Interviewer: The target is a phasin domain-containing protein from Azorhizobium.

Target sequence: MLTSPSRVRRMAMSDAFAFTNQWQDNLRAFQQNLLKLHPGAGPLAWPMSAVQSFWVETPLEVATHLQKFTAGQVQAQLNLFTDLSREDGPANLASKELAFLQQSAMAWNTEWLEIASLIQTKLLSAAQKPAEPGVEPYPLQRAA

Starting minibinder: MKFFKFIKKLFKDQYEKANKKILKAAKKSGSKTVKIVKEINSFQLDQAEQFMELLDLVEELSEEFFEEFLEEESE

Folding the sequences together gives this model.
């Protein structure tokens, strides 16, 4: 009774907005990491084949990751619907809606972080591939 | 090339299809359940749209990041 369903949705959207702001900070960090590679290495360090591999591999990995996330969110929503059909009290319905929205907002933020990290890793991997014959791929990492 | 365009359409279509099925079932269960399901459906679509905008930004940044290298080789 303290909070109507419409107010619960607005509170959850405010939390989603806070997670969106965190994403903006993560995107800036992503850009800064790329700048650290770009100015020091120069554009000619990236072979065309690595650029082309990025554009082929990354969409497939992103699509797979998003398909799994979507299936999970749909299943969670179906589970919530089953729970709502069993509960009769209005306070219990509002509590379940709020809990779902909070968990879903966190899941969306986590999914963004994982997708951004996946893409960043693919970009950094492209920058680290051997570009020319006679160039050592891992000069500082051979001490393993 | 817009490699995220297909992903965005698939992503949004999956949520729209799932939302329609859940809402249809909720209409058999009562008006309070319908209201909650509608609010959750709207939230999920809003998140998906924000996510698709973020993917657009990442795609644009990636294209601009690579263009410096590709322009020197397009000659």
């Amino acid at each position: 009774m303290l909070t109507s369903p419409s107010r619960v949705r607005r509170m959850a959207m405010s939390d989603a907005f806070a997670f969106t702001n965190q994403w903006q900070d993560n995107l800036r960090a992503f850009q800064q990491n790329l700048l650290k590679l770009h100015p020091g290495a120069g554009p000619l360090a990236w072979p065309m084949s690595a650029v082309q591999s990025f554009w082929v591999e990354t969409p497939l990995e992103v699509a797979t990751h998003l398909q799994k996330f979507t299936a999970g969110q749909v299943q969670a929503q179906l589970n919530l619907f089953t729970d709502l059909s069993r509960e009769d009290g209005p306070a219990n319905l509002a509590s379940k809606e709020l809990a779902f929205l909070q968990q879903s907002a966190m899941a969306w933020n986590t999914e963004w972080l994982e997708i951004a990290s996946l893409i960043q890793t693919k970009l950094l991997s492209a920058a680290q591939k051997p570009a020319e014959p006679g160039v050592e791929p891992y000069p500082l990492q051979r001490a393993a | 090339m817009k490699f995220f365009k297909f992903i965005k359409k698939l992503f949004k279509d999956q949520y729209e299809k799932a939302n329609k099925k859940i809402l249809k079932a909720a209409k058999k269960s009562g008006s309070k359940t319908v209201k909650i399901v509608k609010e959750i459906n709207s939230f999920q679509l809003d998140q998906a749209e924000q996510f698709m905008e973020l993917l657009d930004l990442v795609e644009e940044l990636s294209e601009e990041f690579f263009e410096e290298f590709l322009e020197e080789e397009s000659e």

Every structure and outcome here is a computational prediction, not an assay result.

In the first trial, do the binder mutations F11Y and Q44V sacrifice binding strength?

Designer: Yes, predicted strength falls sharply. F11 rests against target L66 and W108, whereas tyrosine only grazes L66 and T70. Valine cannot make Q44's hydrogen bonds to target Q73, S104 and W108, and meets Q77 and F100 instead. Either loss could be responsible, and both mutations are dropped.

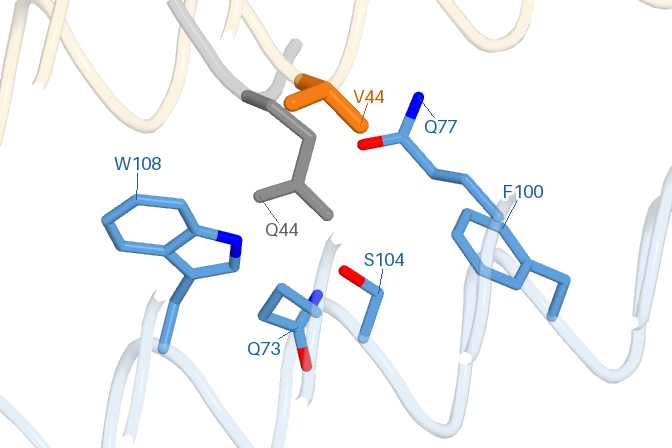
Q44V near target Q73, Q77, F100, S104 and W108, with the old side chain gray, the new one orange and target residues blue. Dashes in these pictures mark polar contacts in a single prediction; the text follows the consensus of the predictions, so the two can differ.

Interviewer: What does T33I do to the interaction?

Designer: It tightens the predicted interaction. On the binder's second helix, threonine touches target F81, while isoleucine also reaches L84. A larger, fully nonpolar side chain probably suits this greasy patch. T33I enters the working design.

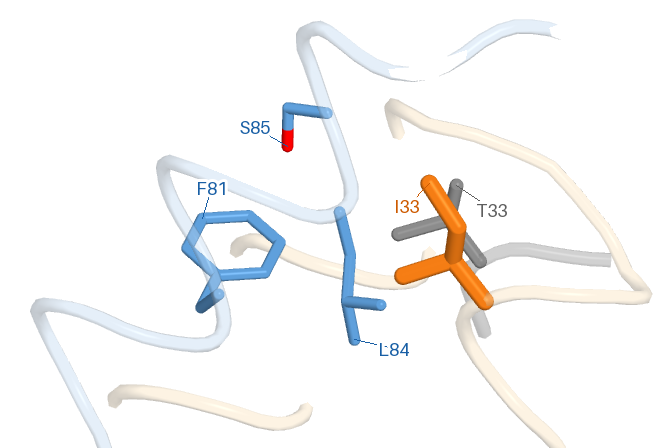
T33I beside target F81, L84 and S85.

Interviewer: Do F3L and F51M leave binding intact?

Designer: Yes, and predicted binding improves. In the binder's opening loop, leucine keeps target W55 and P59 and adds F54. Flexible M51 retains phenylalanine's neighbors, target L66, W108, E111, W112 and I115. Neither mutation can be credited alone, and both join the working design.

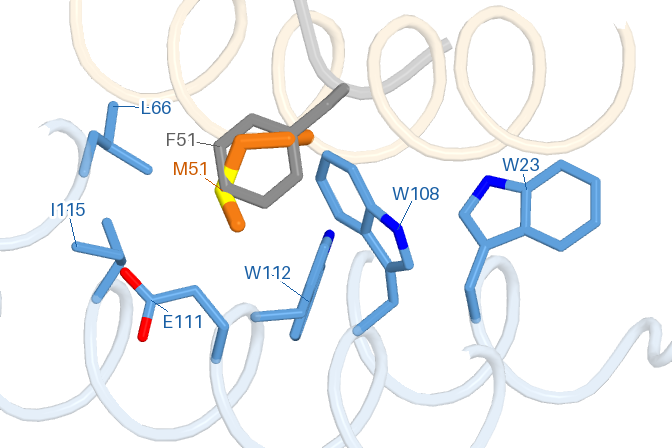
F51M among target W23, L66, W108, E111, W112 and I115.

Interviewer: Is the Q50K variant tighter or looser than the working design?

Designer: Neither; predicted affinity is similar. Lysine keeps glutamine's contact with target W23 and the backbone hydrogen bond with W112. It adds a hydrogen bond to target T20's backbone without evident benefit, so Q50 stays.

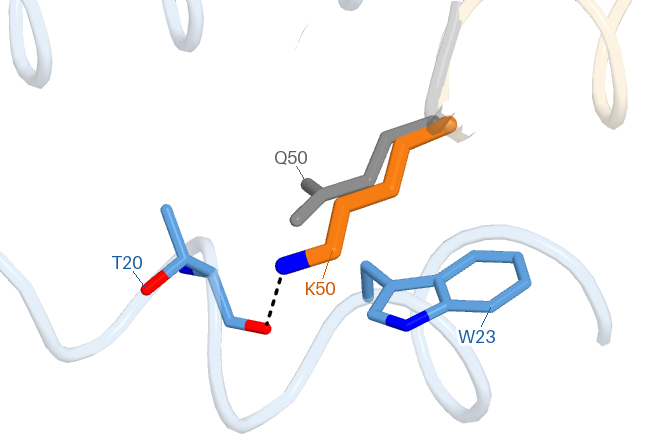
Q50K near target T20 and W23.

Interviewer: Any binding penalty from F65L?

Designer: None predicted, and no bonus. F65 spans target L34, L35, L37, H38 and P39, while the smaller leucine keeps only H38. That broad contact seems less important than it looks. The mutation is not kept.

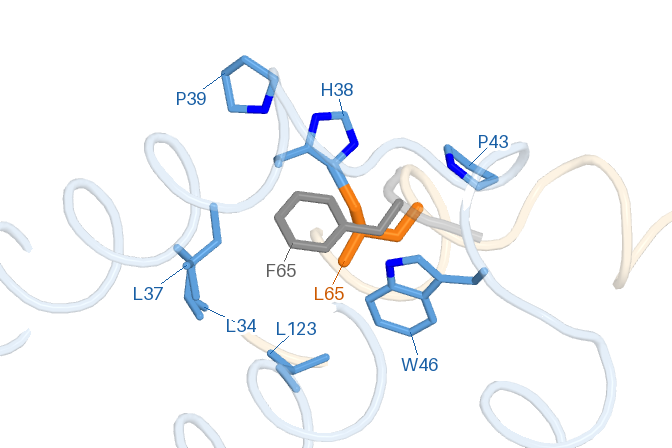
F65L with target L34, L37, H38, P39, P43, W46 and L123.

Interviewer: Suppose Q50K and F69Y go in together. What happens to binding?

Designer: It stays put in the prediction. K50 preserves the contacts with target W23 and W112. Late in the second helix, F69 lies against target W46, P47, M48 and V51, while tyrosine shifts to P39, A45 and W46. This looks like an even trade, and neither is adopted.

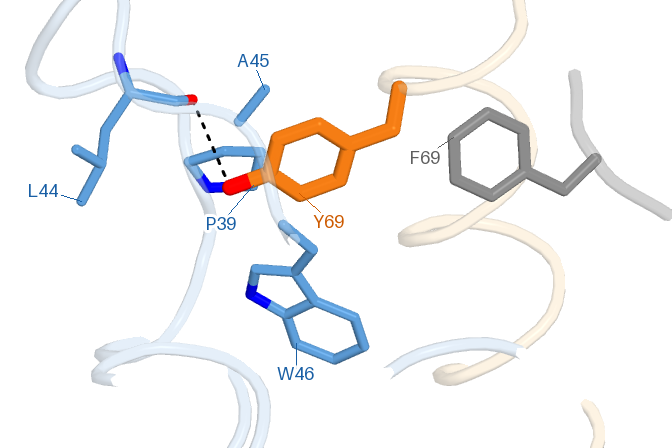
F69Y near target P39, L44, A45 and W46, with the old binder laid onto the new pose.

Interviewer: Do M1Q and A25V sacrifice strength?

Designer: Yes, predicted strength drops. Both residues at position 1 merely brush target W55, and both at 25, on the first helix, touch F81. However, binder L3 loses target F54 and W55, suggesting a disturbed opening loop. Both mutations are discarded.

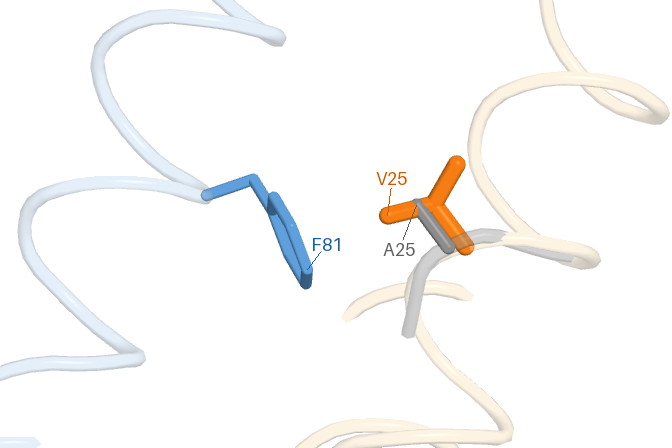
A25V beside target F81.

Interviewer: What do L61Y and F69Y do to the interaction?

Designer: Nothing notable; the modelled interaction holds. Y61 keeps leucine's contact with target L34, swaps Q31 for L123, and hydrogen-bonds to the backbone of L37 and H38. Y69 bonds to target W46's backbone. New hydrogen bonds may only replace ones made with water. Neither mutation is retained.

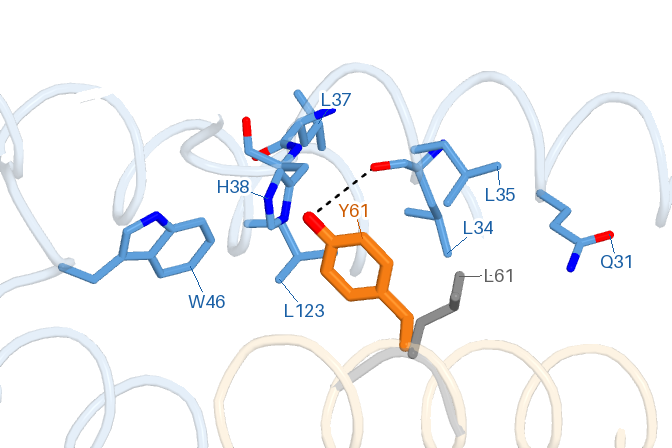
L61Y with target Q31, L34, L35, L37, H38, W46 and L123.

Interviewer: Does F69Y alone leave binding intact?

Designer: Yes, predicted binding is essentially untouched. The ring still meets target W46, M48 and V51, losing P47 but gaining the hydrogen bond to W46's backbone. Either aromatic seems adequate, so F69 remains.

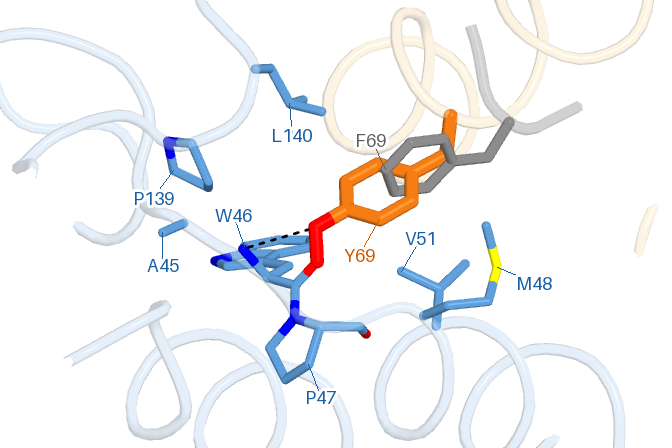
F69Y with target A45, W46, P47, M48, V51, P139 and L140.

Interviewer: Is the variant with only M1Q tighter or looser?

Designer: Looser, by prediction. Methionine's faint touch on target W55 disappears, and binder L3 again loses F54 and W55. A polar first residue may unsettle the loop, which could account for the drop alongside A25V too. M1 stays.

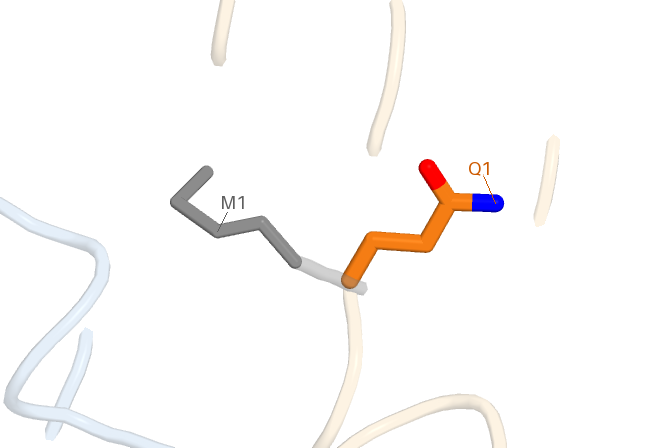
M1Q, with the old binder laid onto the new pose and no target residue close enough to draw.

Interviewer: Any penalty from I40A with Q50K?

Designer: None is predicted, nor any gain. I40 touches target Q77, E97 and F100, but alanine reaches only F100. Binder Q44 now leans on Q77 and F100, perhaps compensating. K50 touches target T20 and W23, without the backbone bond to W112. The working design stands.

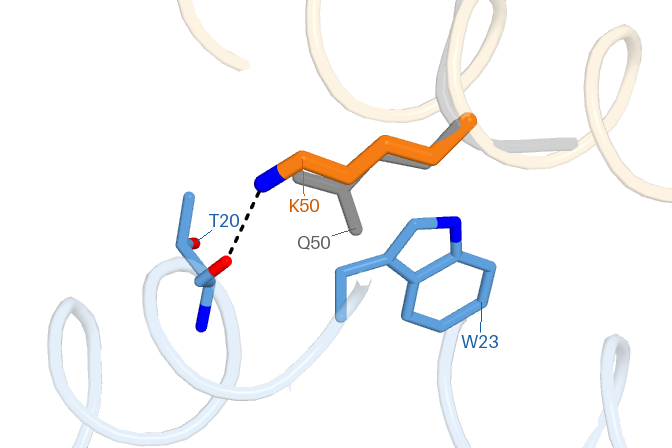
Q50K beside target T20 and W23.

Interviewer: What happens to binding if E53K goes in?

Designer: Predicted binding holds steady. Glutamate only skims target L27, and lysine skims Q24 and L27. With no charged partner among these, reversing the charge probably matters little. E53 is retained.

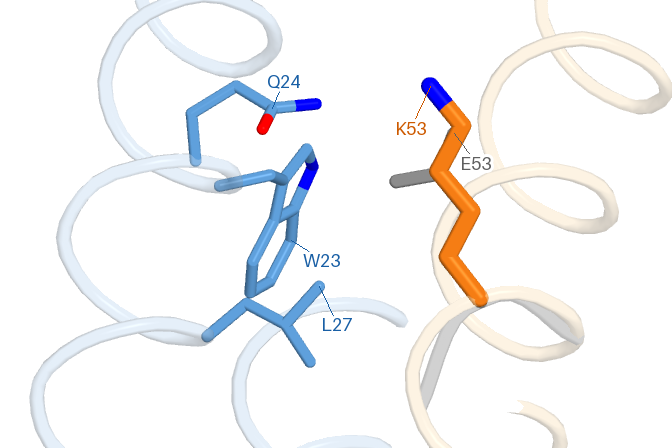
E53K near target W23, Q24 and L27.

Interviewer: Do F69Y and E73Y sacrifice strength?

Designer: No, computed strength is preserved. Y69 trades target P47 for P43 and again bonds to W46's backbone. Binder position 73 has no consistent target contact before or after, so its new ring seems idle. Neither carries forward.

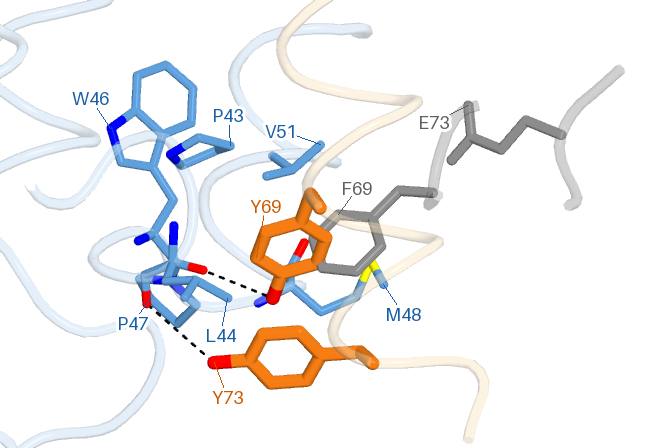
F69Y and E73Y with target P43, L44, W46, P47, M48 and V51, the old binder laid onto the new pose.

Interviewer: What does M1F do to the interaction?

Designer: Little, according to the prediction. Phenylalanine sits against target W55 more fully than methionine, yet earns no place in the working design. Together with M1Q, this suggests that being nonpolar matters more here than size.

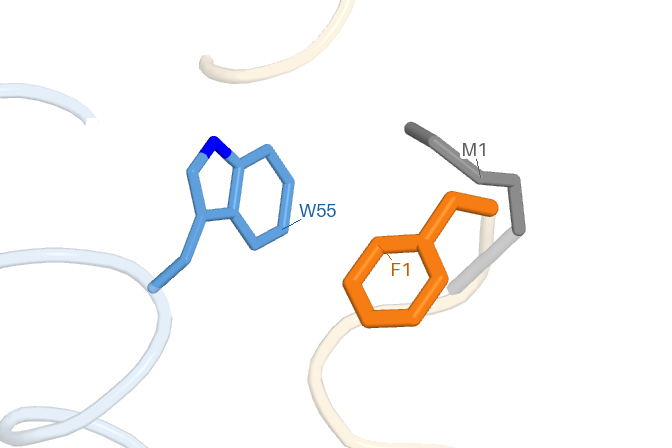
M1F beside target W55.

Interviewer: Does I40K leave binding intact?

Designer: Yes, it is predicted to be about the same. Lysine keeps target E97 and F100, exchanges Q77 for L80, and forms a salt bridge with E97. The cost of shedding water from those charges may cancel the gain. I40 stays.

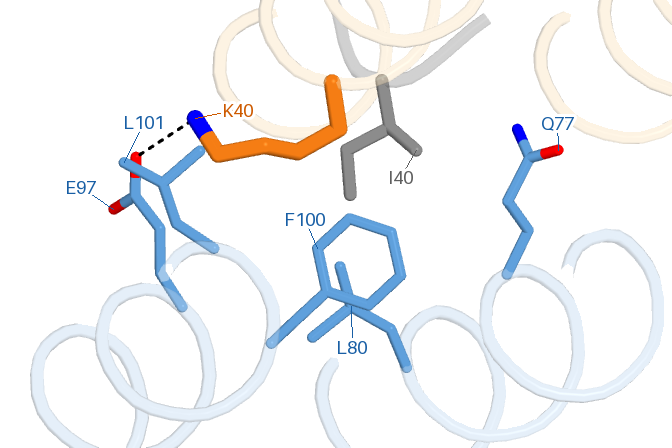
I40K among target Q77, L80, E97, F100 and L101.

Interviewer: Is the L55Q variant tighter or looser?

Designer: Much looser, in the prediction. L55, on the second helix, lightly touches target V62, L66, I115 and I119, and glutamine keeps only the first two. Binder L3 also loses target F54 and W55. Such light contacts hardly explain the size of the drop, but a polar amide in these oily surroundings may disrupt the wider packing. L55 is kept.

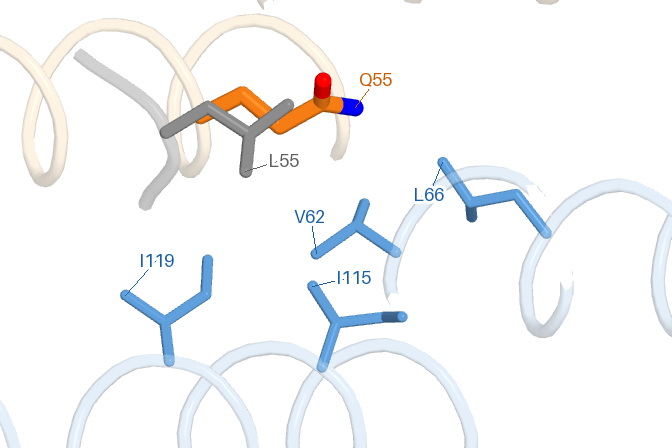
L55Q near target V62, L66, I115 and I119.

Interviewer: Any penalty from N41Q?

Designer: No predicted penalty, and no bonus. The longer amide still hydrogen-bonds to target Q77. Binder Y15 and Q44 lose their bonds to target T70 and W108, respectively, at no apparent net cost. N41 remains.

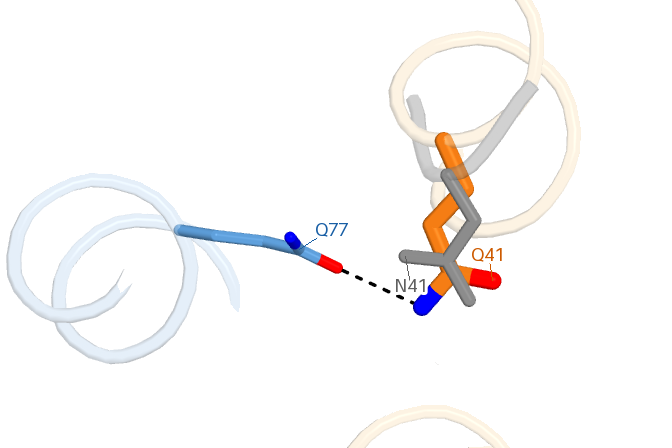
N41Q beside target Q77.

Interviewer: Suppose E64L is introduced. What happens?

Designer: Expected binding stays level. Glutamate and leucine both lie against target H38, so this spot seems indifferent to charge. The mutation is left out.

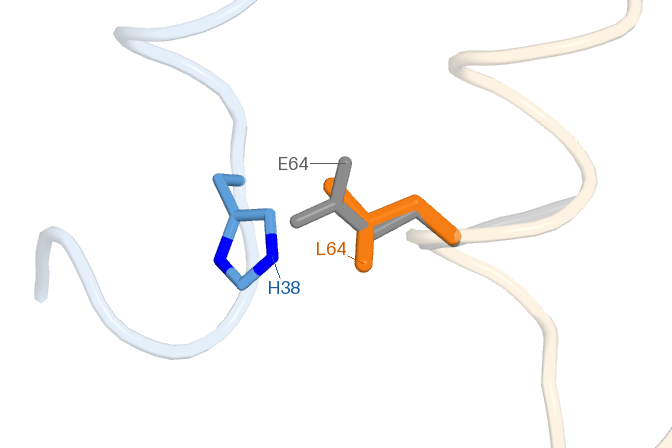
E64L beside target H38.

Interviewer: Does F43Y sacrifice strength?

Designer: No, predicted strength is maintained. Tyrosine keeps target L101, S104 and A105 and hydrogen-bonds to A105's backbone, but loses W108. The changes may offset each other, and F43 stays.

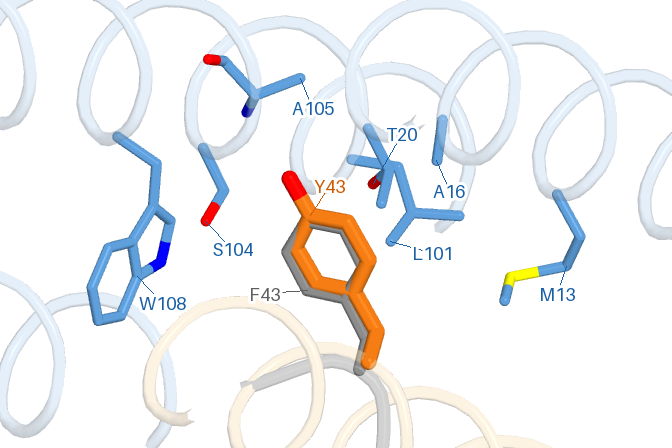
F43Y with target M13, A16, T20, L101, S104, A105 and W108.

Interviewer: Which design comes out best overall?

Designer: The one carrying F3L, T33I and F51M. It is predicted to bind far better than the start, with a confidently modelled interface.

Final sequence: MKLFKFIKKLFKDQYEKANKKILKAAKKSGSKIVKIVKEINSFQLDQAEQMMELLDLVEELSEEFFEEFLEEESE

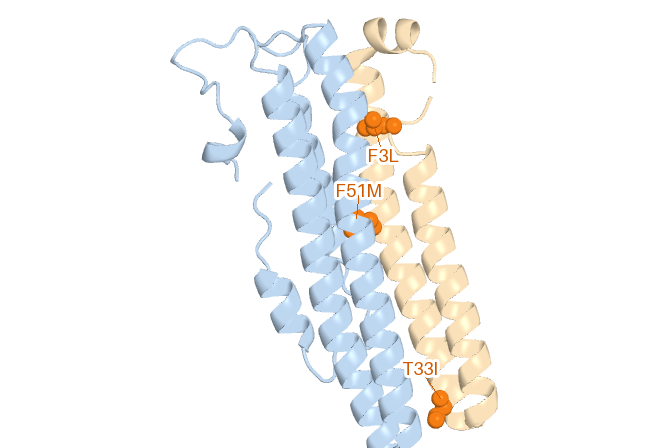
The final complex, with the target pale blue, the binder pale orange and side chains that differ from the start as orange spheres.

Interviewer: What does this target want from a binder?

Designer: The predictions favor a long, mostly nonpolar face. That means isoleucine at binder position 33 against target F81 and L84, and the pairing of L3, by target F54, W55 and P59, with M51, by target L66, W108 and W112. They favor keeping binder F11 against target L66 and W108, and Q44 as a polar partner for target Q73 and W108, although those two were only changed together.

They disfavor glutamine at binder positions 1 and especially 55, where nonpolar side chains seem to matter despite slight contact. Binder positions 40, 41, 43, 50, 53, 61, 64, 65, 69 and 73 tolerate the substitutions tried, but extra hydrogen bonds or a salt bridge there bring no clear predicted gain.